# A nanobody interface with an XRE family transcriptional regulator

The starting design was a nanobody (VHH), modelled with its CDR loops and part of its framework against a largely helical surface. Its target was an XRE family transcriptional regulator from Comamonadaceae, possibly a single domain of that protein.

Target sequence: MDNLKTRILGMKTEERDQLASSAGTTRGLLNQIAFGGKQIELGLADCFVALLPGLTLDGIPLTERARRQAKVRASAKRRRPAVAEAEQGV

Starting nanobody: QVQLQESGGGLVQAGGSLRLSCAASAAIFRFNAMGWYRQAPGKERAAAAAAWSDGSTYAADSVKGRFTISRDNAKNTVYLQMNSLKPEDTAVYYCAAFDSGFSGKFYWGQGTQVTVSS

Structure prediction before any mutation:
Amino acid sequence: MDNLKTRILGMKTEERDQLASSAGTTRGLLNQIAFGGKQIELGLADCFVALLPGLTLDGIPLTERARRQAKVRASAKRRRPAVAEAEQGV
Amino acid sequence: QVQLQESGGGLVQAGGSLRLSCAASAAIFRFNAMGWYRQAPGKERAAAAAAWSDGSTYAADSVKGRFTISRDNAKNTVYLQMNSLKPEDTAVYYCAAFDSGFSGKFYWGQGTQVTVSS
Repeated sequence: MDNLKTRILGMKTEERDQLASSAGTTRGLLNQIAFGGKQIELGLADCFVALLPGLTLDGIPLTERARRQAKVRASAKRRRPAVAEAEQGV
Repeated sequence: QVQLQESGGGLVQAGGSLRLSCAASAAIFRFNAMGWYRQAPGKERAAAAAAWSDGSTYAADSVKGRFTISRDNAKNTVYLQMNSLKPEDTAVYYCAAFDSGFSGKFYWGQGTQVTVSS
């Protein structure tokens, strides 16, 4: 099970309530994600990634804004170390 | 081999009622969620109502208070009581079931037409 929708669909009510509480949202929002096609912003998505082992952002229905933010964040991570190493190279 | 069989669709006057049924053909499958999606002409398929095996339910805002979902886990069967029907409820109603245990898959029925005349 590799996406948020199928994770929610497989949970008992108590598990969904615990997930909602831990992520700072509601069971109603989880139901909208699972059945209603709700897209979510990056902040809440990061909470779900942290709370659900094996889940990644690719498995989350993101808003257009959140998709763009995630791409920018991923690109920035790949580029940082090269500048520091170049200053110390021969 | 899982097959979902819908029944109970048809033509009804506005304000009337219908009851849809959906049964899975294989009794050994236990679906974590079963429910109803609907697709009106020219629109995307959207969830109408669903039930988890533990008794929790979901209903879209457009049908709350008018549609009641119920479920018989022993038979892998879900029922949709549709009351106070409106012309906007006209759609093909599809049964759907989610099996988290083995496949992580949705199973879909063939659909049953519901037509609400004014």

Residues are numbered sequentially along each chain, without an antibody numbering scheme. All structures and effects on binding are presumably reasonable estimates from structure prediction, and none was measured.

Target Phe35 lay against the binder's Ala33, Ala47, Ala50, Trp52 and Tyr58, while target Leu9 met binder Trp52, Phe98 and Phe106. In CDR2, Asp54 and Ser56 hydrogen-bonded to target Thr13 and Arg16, respectively. In CDR1, Asn32 rested on target Gly10.

Each trial made one or more replacements in the parent sequence, meaning the best design up to that point, and was compared with it.

## The aromatic residues around target Leu9

Trial 1 made the CDR3 replacement p.Phe98Asn, which was predicted to weaken binding. The phenyl ring had lain against Thr6 and Leu9 on a target helix, and the variant could not be placed reliably on the target. A short, polar amide probably made a poor cover for this largely nonpolar patch.

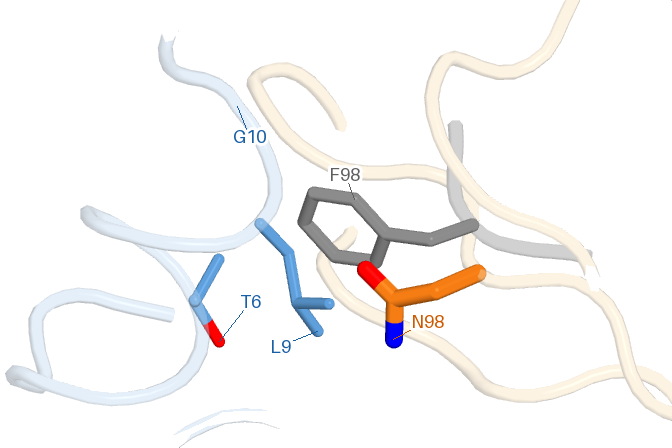
Binder p.Phe98Asn near target Thr6, Leu9 and Gly10, with the old side chain gray, the new one orange and target residues blue. Here and below, any dashes link polar atoms that lie close in one sampled model; some don't hold up in repeat predictions, and the text doesn't count them.

In trial 2, p.Trp52Gln + p.Phe106Pro greatly decreased predicted affinity. Binder Trp52 had hydrogen-bonded to the backbone of target Leu9 and touched Leu9, Arg16, Asn31 and Phe35, while Phe106 in CDR3 had met target Lys5 and Leu9. No dependable binding arrangement emerged. Losing two rings plausibly stripped away much nonpolar contact, and proline may also have strained the loop, but their effects could not be separated.

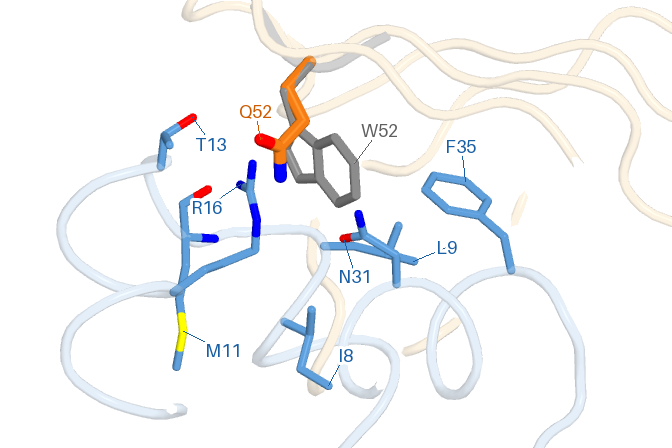
Binder p.Trp52Gln, laid onto the parent's pose, near target Leu9, Arg16, Asn31 and Phe35.

Trial 3 introduced p.Phe106Trp and left predicted affinity about the same. The larger ring kept the contact with target Leu9 but lost that with Lys5, and binder Asn32 gained a hydrogen bond to the backbone of target Gly10. These changes may have offset one another. The starting design remained the parent sequence.

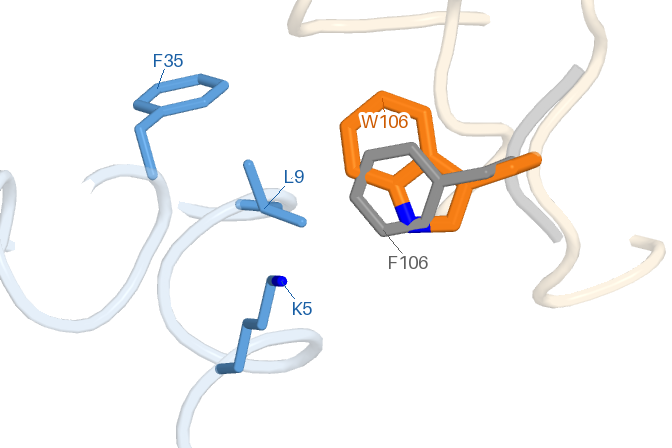
Binder p.Phe106Trp near target Lys5, Leu9 and Phe35.

Trial 4, p.Trp52Asn, was predicted to destabilize the complex severely. With this replacement alone, the binder's position became uncertain. Asparagine can donate a hydrogen bond, as tryptophan does, but it presumably lacked the reach and broad flat surface needed to bridge target Leu9 and Phe35.

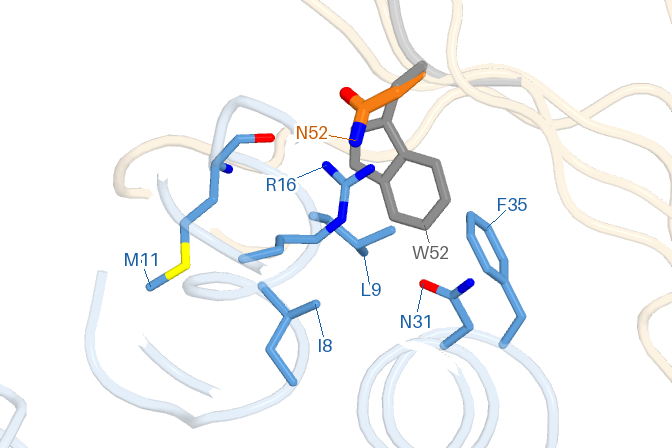
Binder p.Trp52Asn, superimposed on the parent's pose, near target Leu9, Arg16, Asn31 and Phe35.

## The polar and nonpolar contacts of CDR2 and CDR3

Trial 5 made p.Ser56Asn in CDR2, which was predicted to strengthen binding. Serine had hydrogen-bonded only to target Arg16. Asparagine kept that bond, added one to target Asn31 and touched target Thr13 and Arg27. Its longer side chain, with both a donor and an acceptor, seemed well suited to this polar patch. Elsewhere, framework Tyr37 came against target Phe35, and binder Asp54 no longer sat close to the similarly charged target Glu14. The variant became the parent sequence.

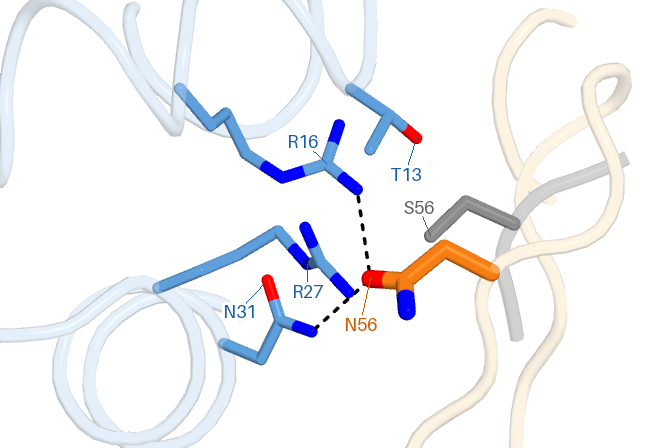
Binder p.Ser56Asn among target Thr13, Arg16, Arg27 and Asn31.

With p.Phe98Arg, trial 6 was expected to reduce affinity sharply. The ring's contacts with target Thr6 and Leu9 gave way to a complex with no well-defined arrangement. Arginine is much longer than the asparagine of trial 1, so restoring size was apparently not enough, and the site probably needed a nonpolar surface.

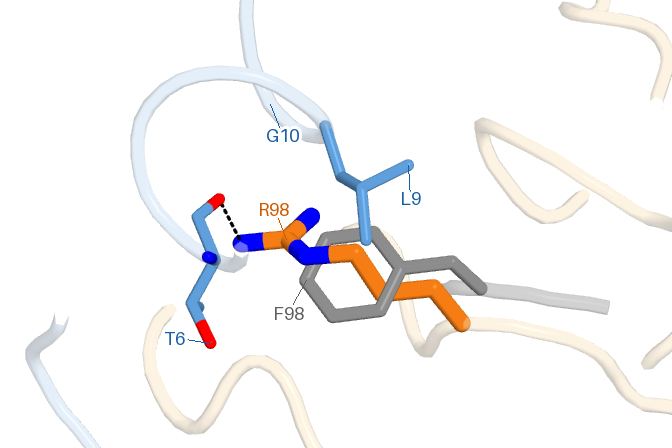
Binder p.Phe98Arg near target Thr6, Leu9 and Gly10.

Predicted affinity increased in trial 7, with p.Thr57Leu + p.Ser100Ala. Position 57 in CDR2 only grazed target Asn31, before and after. In CDR3, Ser100 had brushed target Gly10, whereas Ala100 rested against target Met1, a plausible partner for a methyl group. Binder Asn56 lost its contact with target Thr13, and Tyr58 its contact with target Asn31. This trial alone could not assign the gain to either replacement, and both were carried forward.

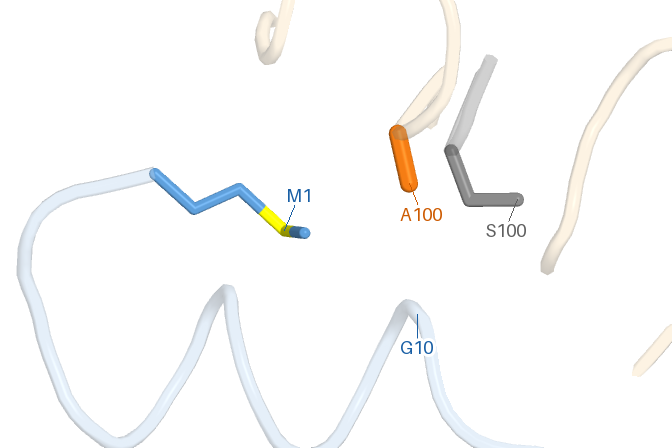
Binder p.Ser100Ala near target Met1 and Gly10.

Trial 8 combined p.Ala50Trp + p.Asp54Thr in CDR2 and was predicted to weaken binding greatly. Ala50 had sat against target Phe35, and Asp54 had hydrogen-bonded to both the backbone and side chain of target Thr13. The variant had no trustworthy placement. Tryptophan may have filled the space that Phe35 needed, or threonine may have failed to reproduce the carboxylate's bonds, or both.

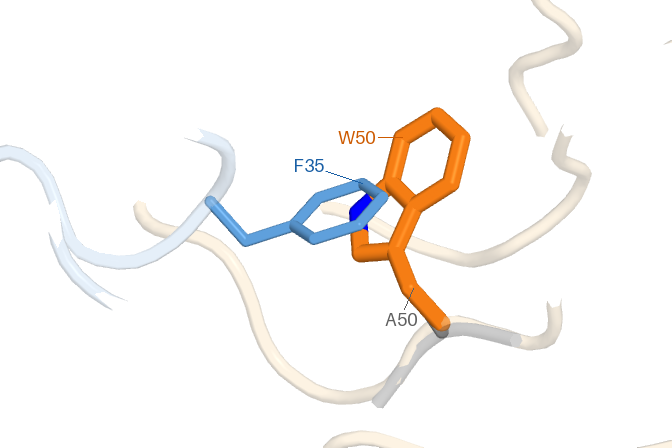
Binder p.Ala50Trp, overlaid on the parent's pose, beside target Phe35.

In trial 9, p.Trp52Asn + p.Phe98Tyr was expected to reduce affinity greatly. Binder Trp52, which by now also touched target Ala34, and Phe98 had both covered target Leu9, and the new complex was too uncertain to yield contacts. Since p.Trp52Asn alone had been so costly in trial 4, little could be inferred about tyrosine at position 98.

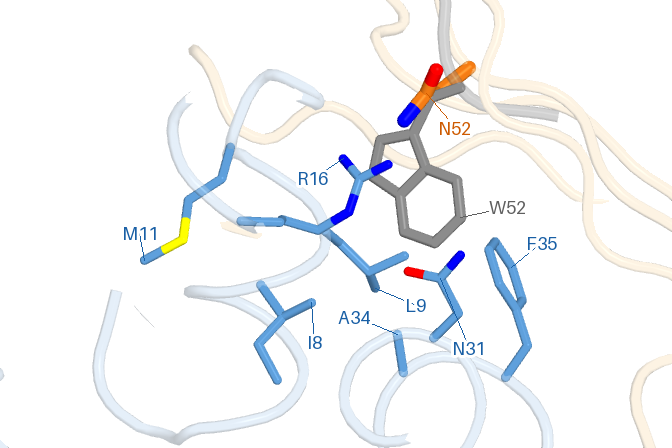
Binder p.Trp52Asn, laid onto the parent's pose, near target Leu9, Arg16, Asn31, Ala34 and Phe35.

## CDR2 beside target Asn31 to Gly36

Trial 10 placed p.Tyr58Lys in CDR2, and predicted affinity fell steeply. The tyrosine had covered target Gln32, Phe35 and Gly36, where a helix gives way to a loop. With lysine, the binder's location was unresolved. A flexible, charged chain probably could not stand in for a flat ring against Phe35.

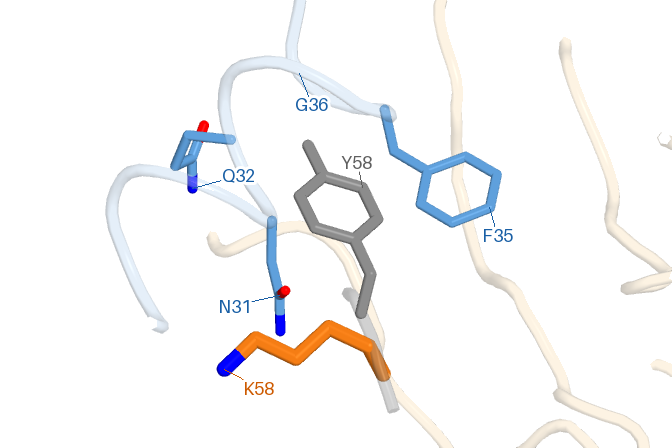
Binder p.Tyr58Lys, superimposed on the parent's pose, near target Asn31, Gln32, Phe35 and Gly36.

Trial 11, p.Tyr58Gly, was predicted to destabilize the complex greatly. Glycine left no side chain to meet target Gln32, Phe35 and Gly36, and again no reliable arrangement was found. Because this replacement added no charge, the missing ring offered the simplest explanation for both this result and the previous one.

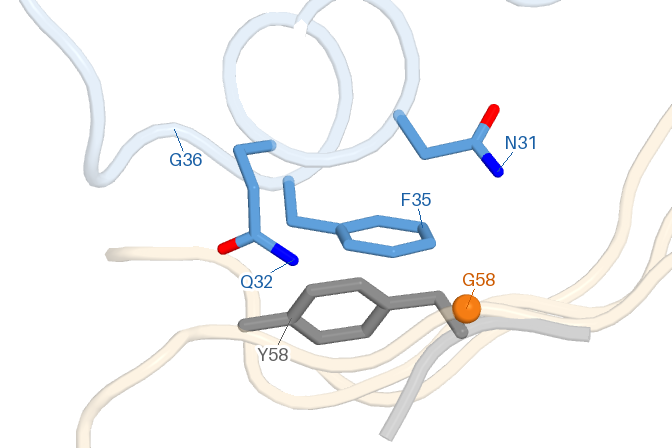
Binder p.Tyr58Gly near target Asn31, Gln32, Phe35 and Gly36.

The reversion p.Leu57Thr in trial 12 was expected to leave affinity essentially unchanged. Either side chain made only glancing contact with target Asn31, although binder Asn56 regained its contact with target Thr13. This suggested that Leu57 had contributed little in trial 7 and that Ala100 had mattered more in that setting. The parent sequence kept Leu57.

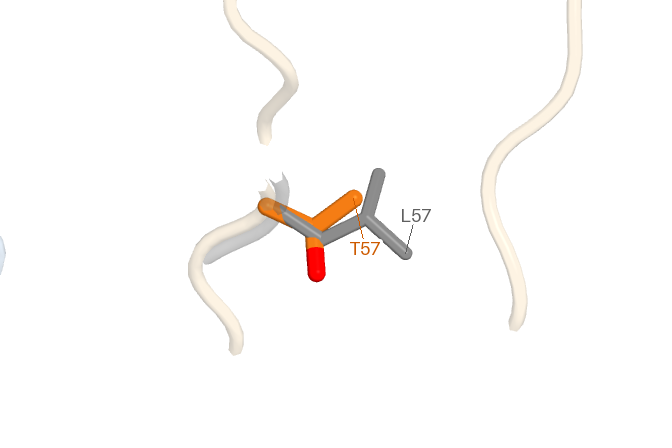
Binder p.Leu57Thr, with no target residue close enough to be drawn.

Trial 13 made p.Trp52Asn in the current parent sequence, and predicted affinity decreased drastically. Without the indole's hydrogen bond to the target Leu9 backbone and its broad contact across to Phe35, the binder had no settled position. The replacements acquired since trial 4 apparently could not compensate.

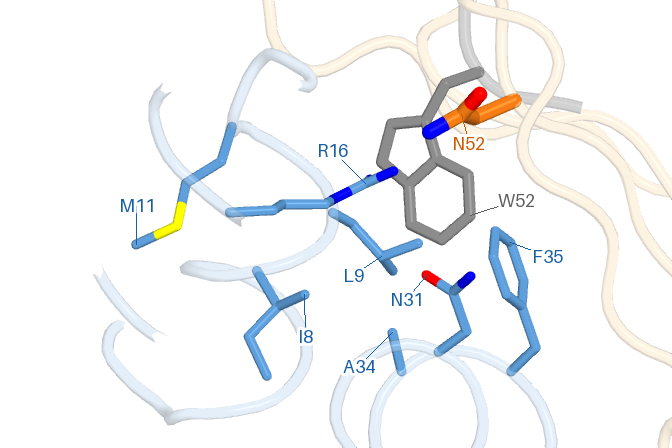
Binder p.Trp52Asn near target Leu9, Arg16, Asn31, Ala34 and Phe35.

In trial 14, p.Tyr58Trp was predicted to weaken binding. Tryptophan still touched target Phe35 and Gly36 but exchanged Gln32 for Asn31, and binder Tyr37 lost contact with Phe35. The penalty was smaller than with lysine or glycine. An aromatic ring therefore seemed useful here, though the bulkier indole may have disturbed the fit around Phe35.

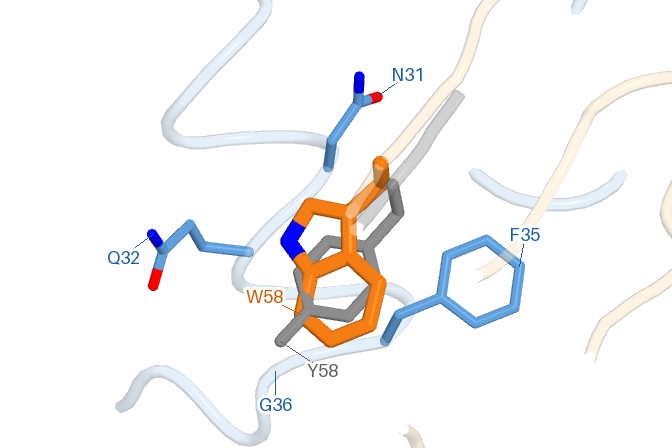
Binder p.Tyr58Trp near target Asn31, Gln32, Phe35 and Gly36.

Trial 15 paired p.Tyr58Phe + p.Phe98Gly and was expected to reduce affinity severely. Position 58 lost only a hydroxyl, whereas position 98 lost the whole side chain that had met target Thr6 and Leu9. The resulting complex could not be modelled with confidence. Earlier trials made Gly98 the likelier cause, but neither replacement was tested alone.

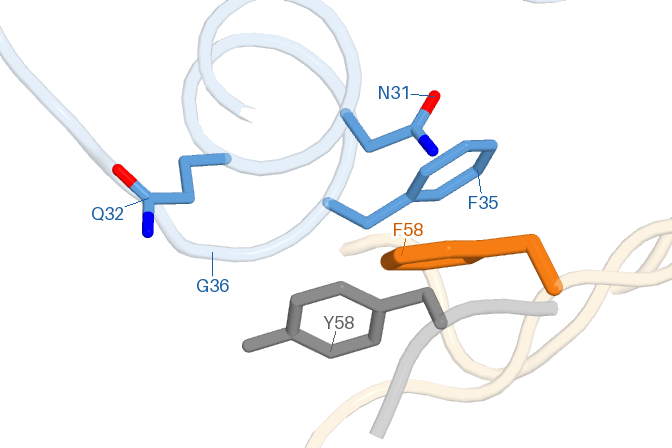
Binder p.Tyr58Phe near target Asn31, Gln32, Phe35 and Gly36.

A large decrease in predicted affinity followed p.Asn56Leu + p.Tyr58Phe in trial 16. In the parent sequence, Asn56 had hydrogen-bonded to target Arg16, Arg27 and Asn31, while leucine merely touched Thr13. Phe58 stayed against target Gln32 and Phe35, trading Gly36 for Asn31.

Binder Trp52 gained a contact with target Ile8 and switched its hydrogen bond from the Leu9 backbone to Asn31. Binder Asn32 and Tyr37 lost their contacts with target Gly10 and Phe35, respectively. Removing the polar network at position 56 plausibly shifted the interface, although the missing tyrosine hydroxyl may have contributed.

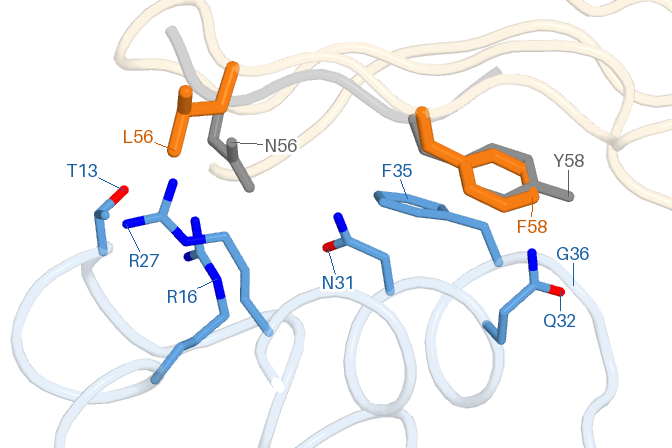
Binder p.Asn56Leu + p.Tyr58Phe near target Thr13, Arg16, Arg27, Asn31 and Phe35.

Trial 17, p.Asp54Met + p.Tyr58Asn + p.Ala100Gln, was predicted to destabilize the complex greatly. The replacements removed the carboxylate bonded to target Thr13, the ring beside target Phe35 and the small side chain at target Met1. No credible arrangement remained. Losing Tyr58 might have been enough, given trials 10 and 11, but the individual effects were unknown.

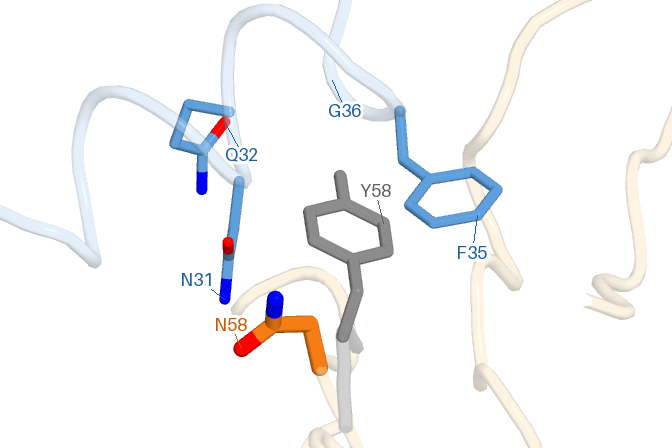
Binder p.Tyr58Asn, overlaid on the parent's pose, near target Asn31, Gln32, Phe35 and Gly36.

## CDR1 and CDR3 beside target Leu9 and Gly10

Trial 18 made p.Ala100Ser + p.Lys105Thr + p.Phe106Trp in CDR3 and was expected to enhance affinity. Position 100 gave up target Met1 and again only skimmed Gly10, while position 105 had no persistent target contact in either form. Trp106 kept target Leu9 and lost Lys5. As in trial 3, binder Asn32 gained a hydrogen bond to the target Gly10 backbone. Binder Asn56 and Tyr58 also recovered their contacts with target Thr13 and Asn31, respectively.

Tryptophan alone had been neutral in the starting design, so the gain may have depended on the combination or on the earlier replacements. All three were carried into the parent sequence.

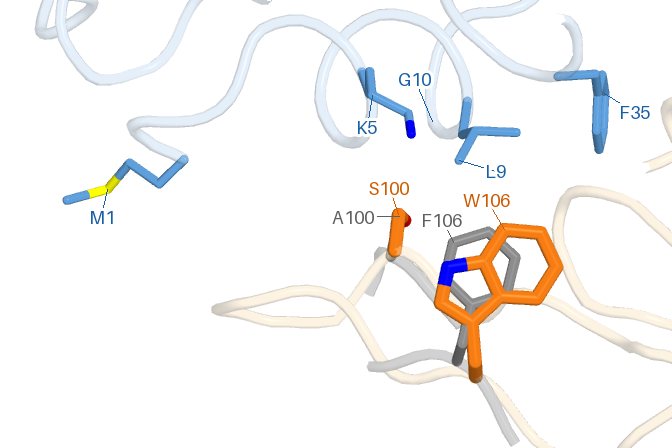
Binder p.Ala100Ser + p.Phe106Trp near target Met1, Lys5, Leu9, Gly10 and Phe35.

In trial 19, p.Asn32Thr + p.Phe98Val was predicted to weaken binding greatly. Thr32 in CDR1 preserved asparagine's interactions with target Gly10 and added a hydrogen bond to the Leu9 backbone. Val98 still touched target Leu9 but no longer reached Thr6. The smaller nonpolar surface may have outweighed the added bond, although neither replacement was isolated. The parent sequence was retained.

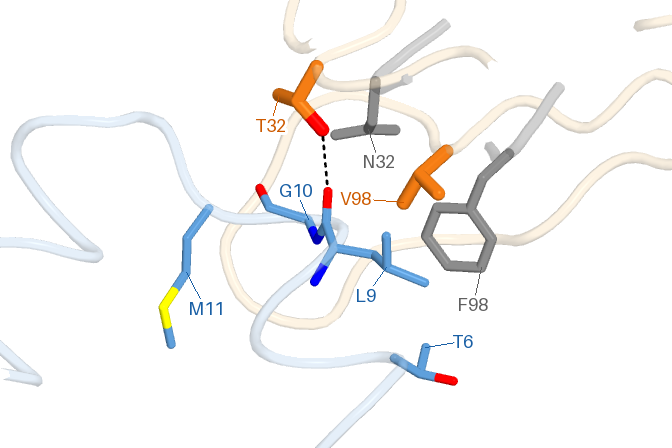
Binder p.Asn32Thr + p.Phe98Val near target Thr6, Leu9, Gly10 and Met11.

## The interface as a whole

The best design came from trial 18 and differed from the start by p.Ser56Asn + p.Thr57Leu + p.Lys105Thr + p.Phe106Trp. Its interface was modelled with confidence, and its predicted binding was far stronger than that of the starting design.

Final nanobody: QVQLQESGGGLVQAGGSLRLSCAASAAIFRFNAMGWYRQAPGKERAAAAAAWSDGNLYAADSVKGRFTISRDNAKNTVYLQMNSLKPEDTAVYYCAAFDSGFSGTWYWGQGTQVTVSS

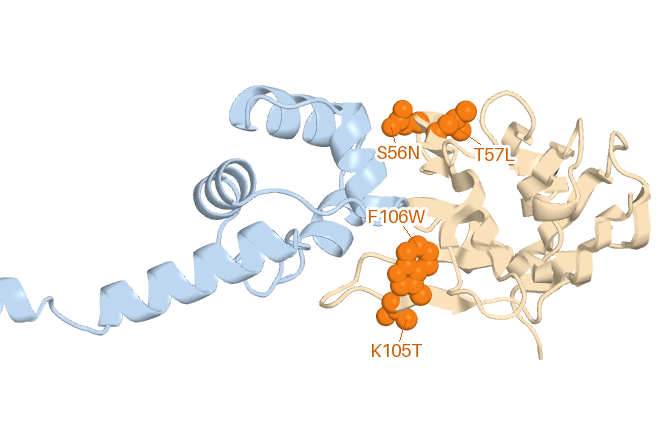
The whole final complex, with the target pale blue, the binder pale orange and side chains that differ from the start as orange spheres.

The predictions favored an aromatic core around target Leu9 and Phe35. Binder Trp52 bridged the two, Phe98 covered target Thr6 and Leu9, and Tyr58 fitted beside Phe35 better than tryptophan did. Position 106 accepted phenylalanine or tryptophan. Framework Tyr37 and the small Ala47 and Ala50 completed the seat for Phe35.

Around that core, the predictions favored polar side chains able to reach their partners, most clearly Asn56 among target Arg16, Arg27 and Asn31. Binder Asp54 at target Thr13 and Asn32 at target Gly10 also supplied hydrogen bonds, though neither was varied alone. Positions 57, 100 and 105 made little or no direct contact in the final design and appeared more open to variation.

The clearest changes to avoid were those that exchanged the rings at 52, 58 or 98 for small, polar or charged residues. Bulk at 50 and a nonpolar side chain at 56 were also disfavored, though only on the evidence of combined replacements.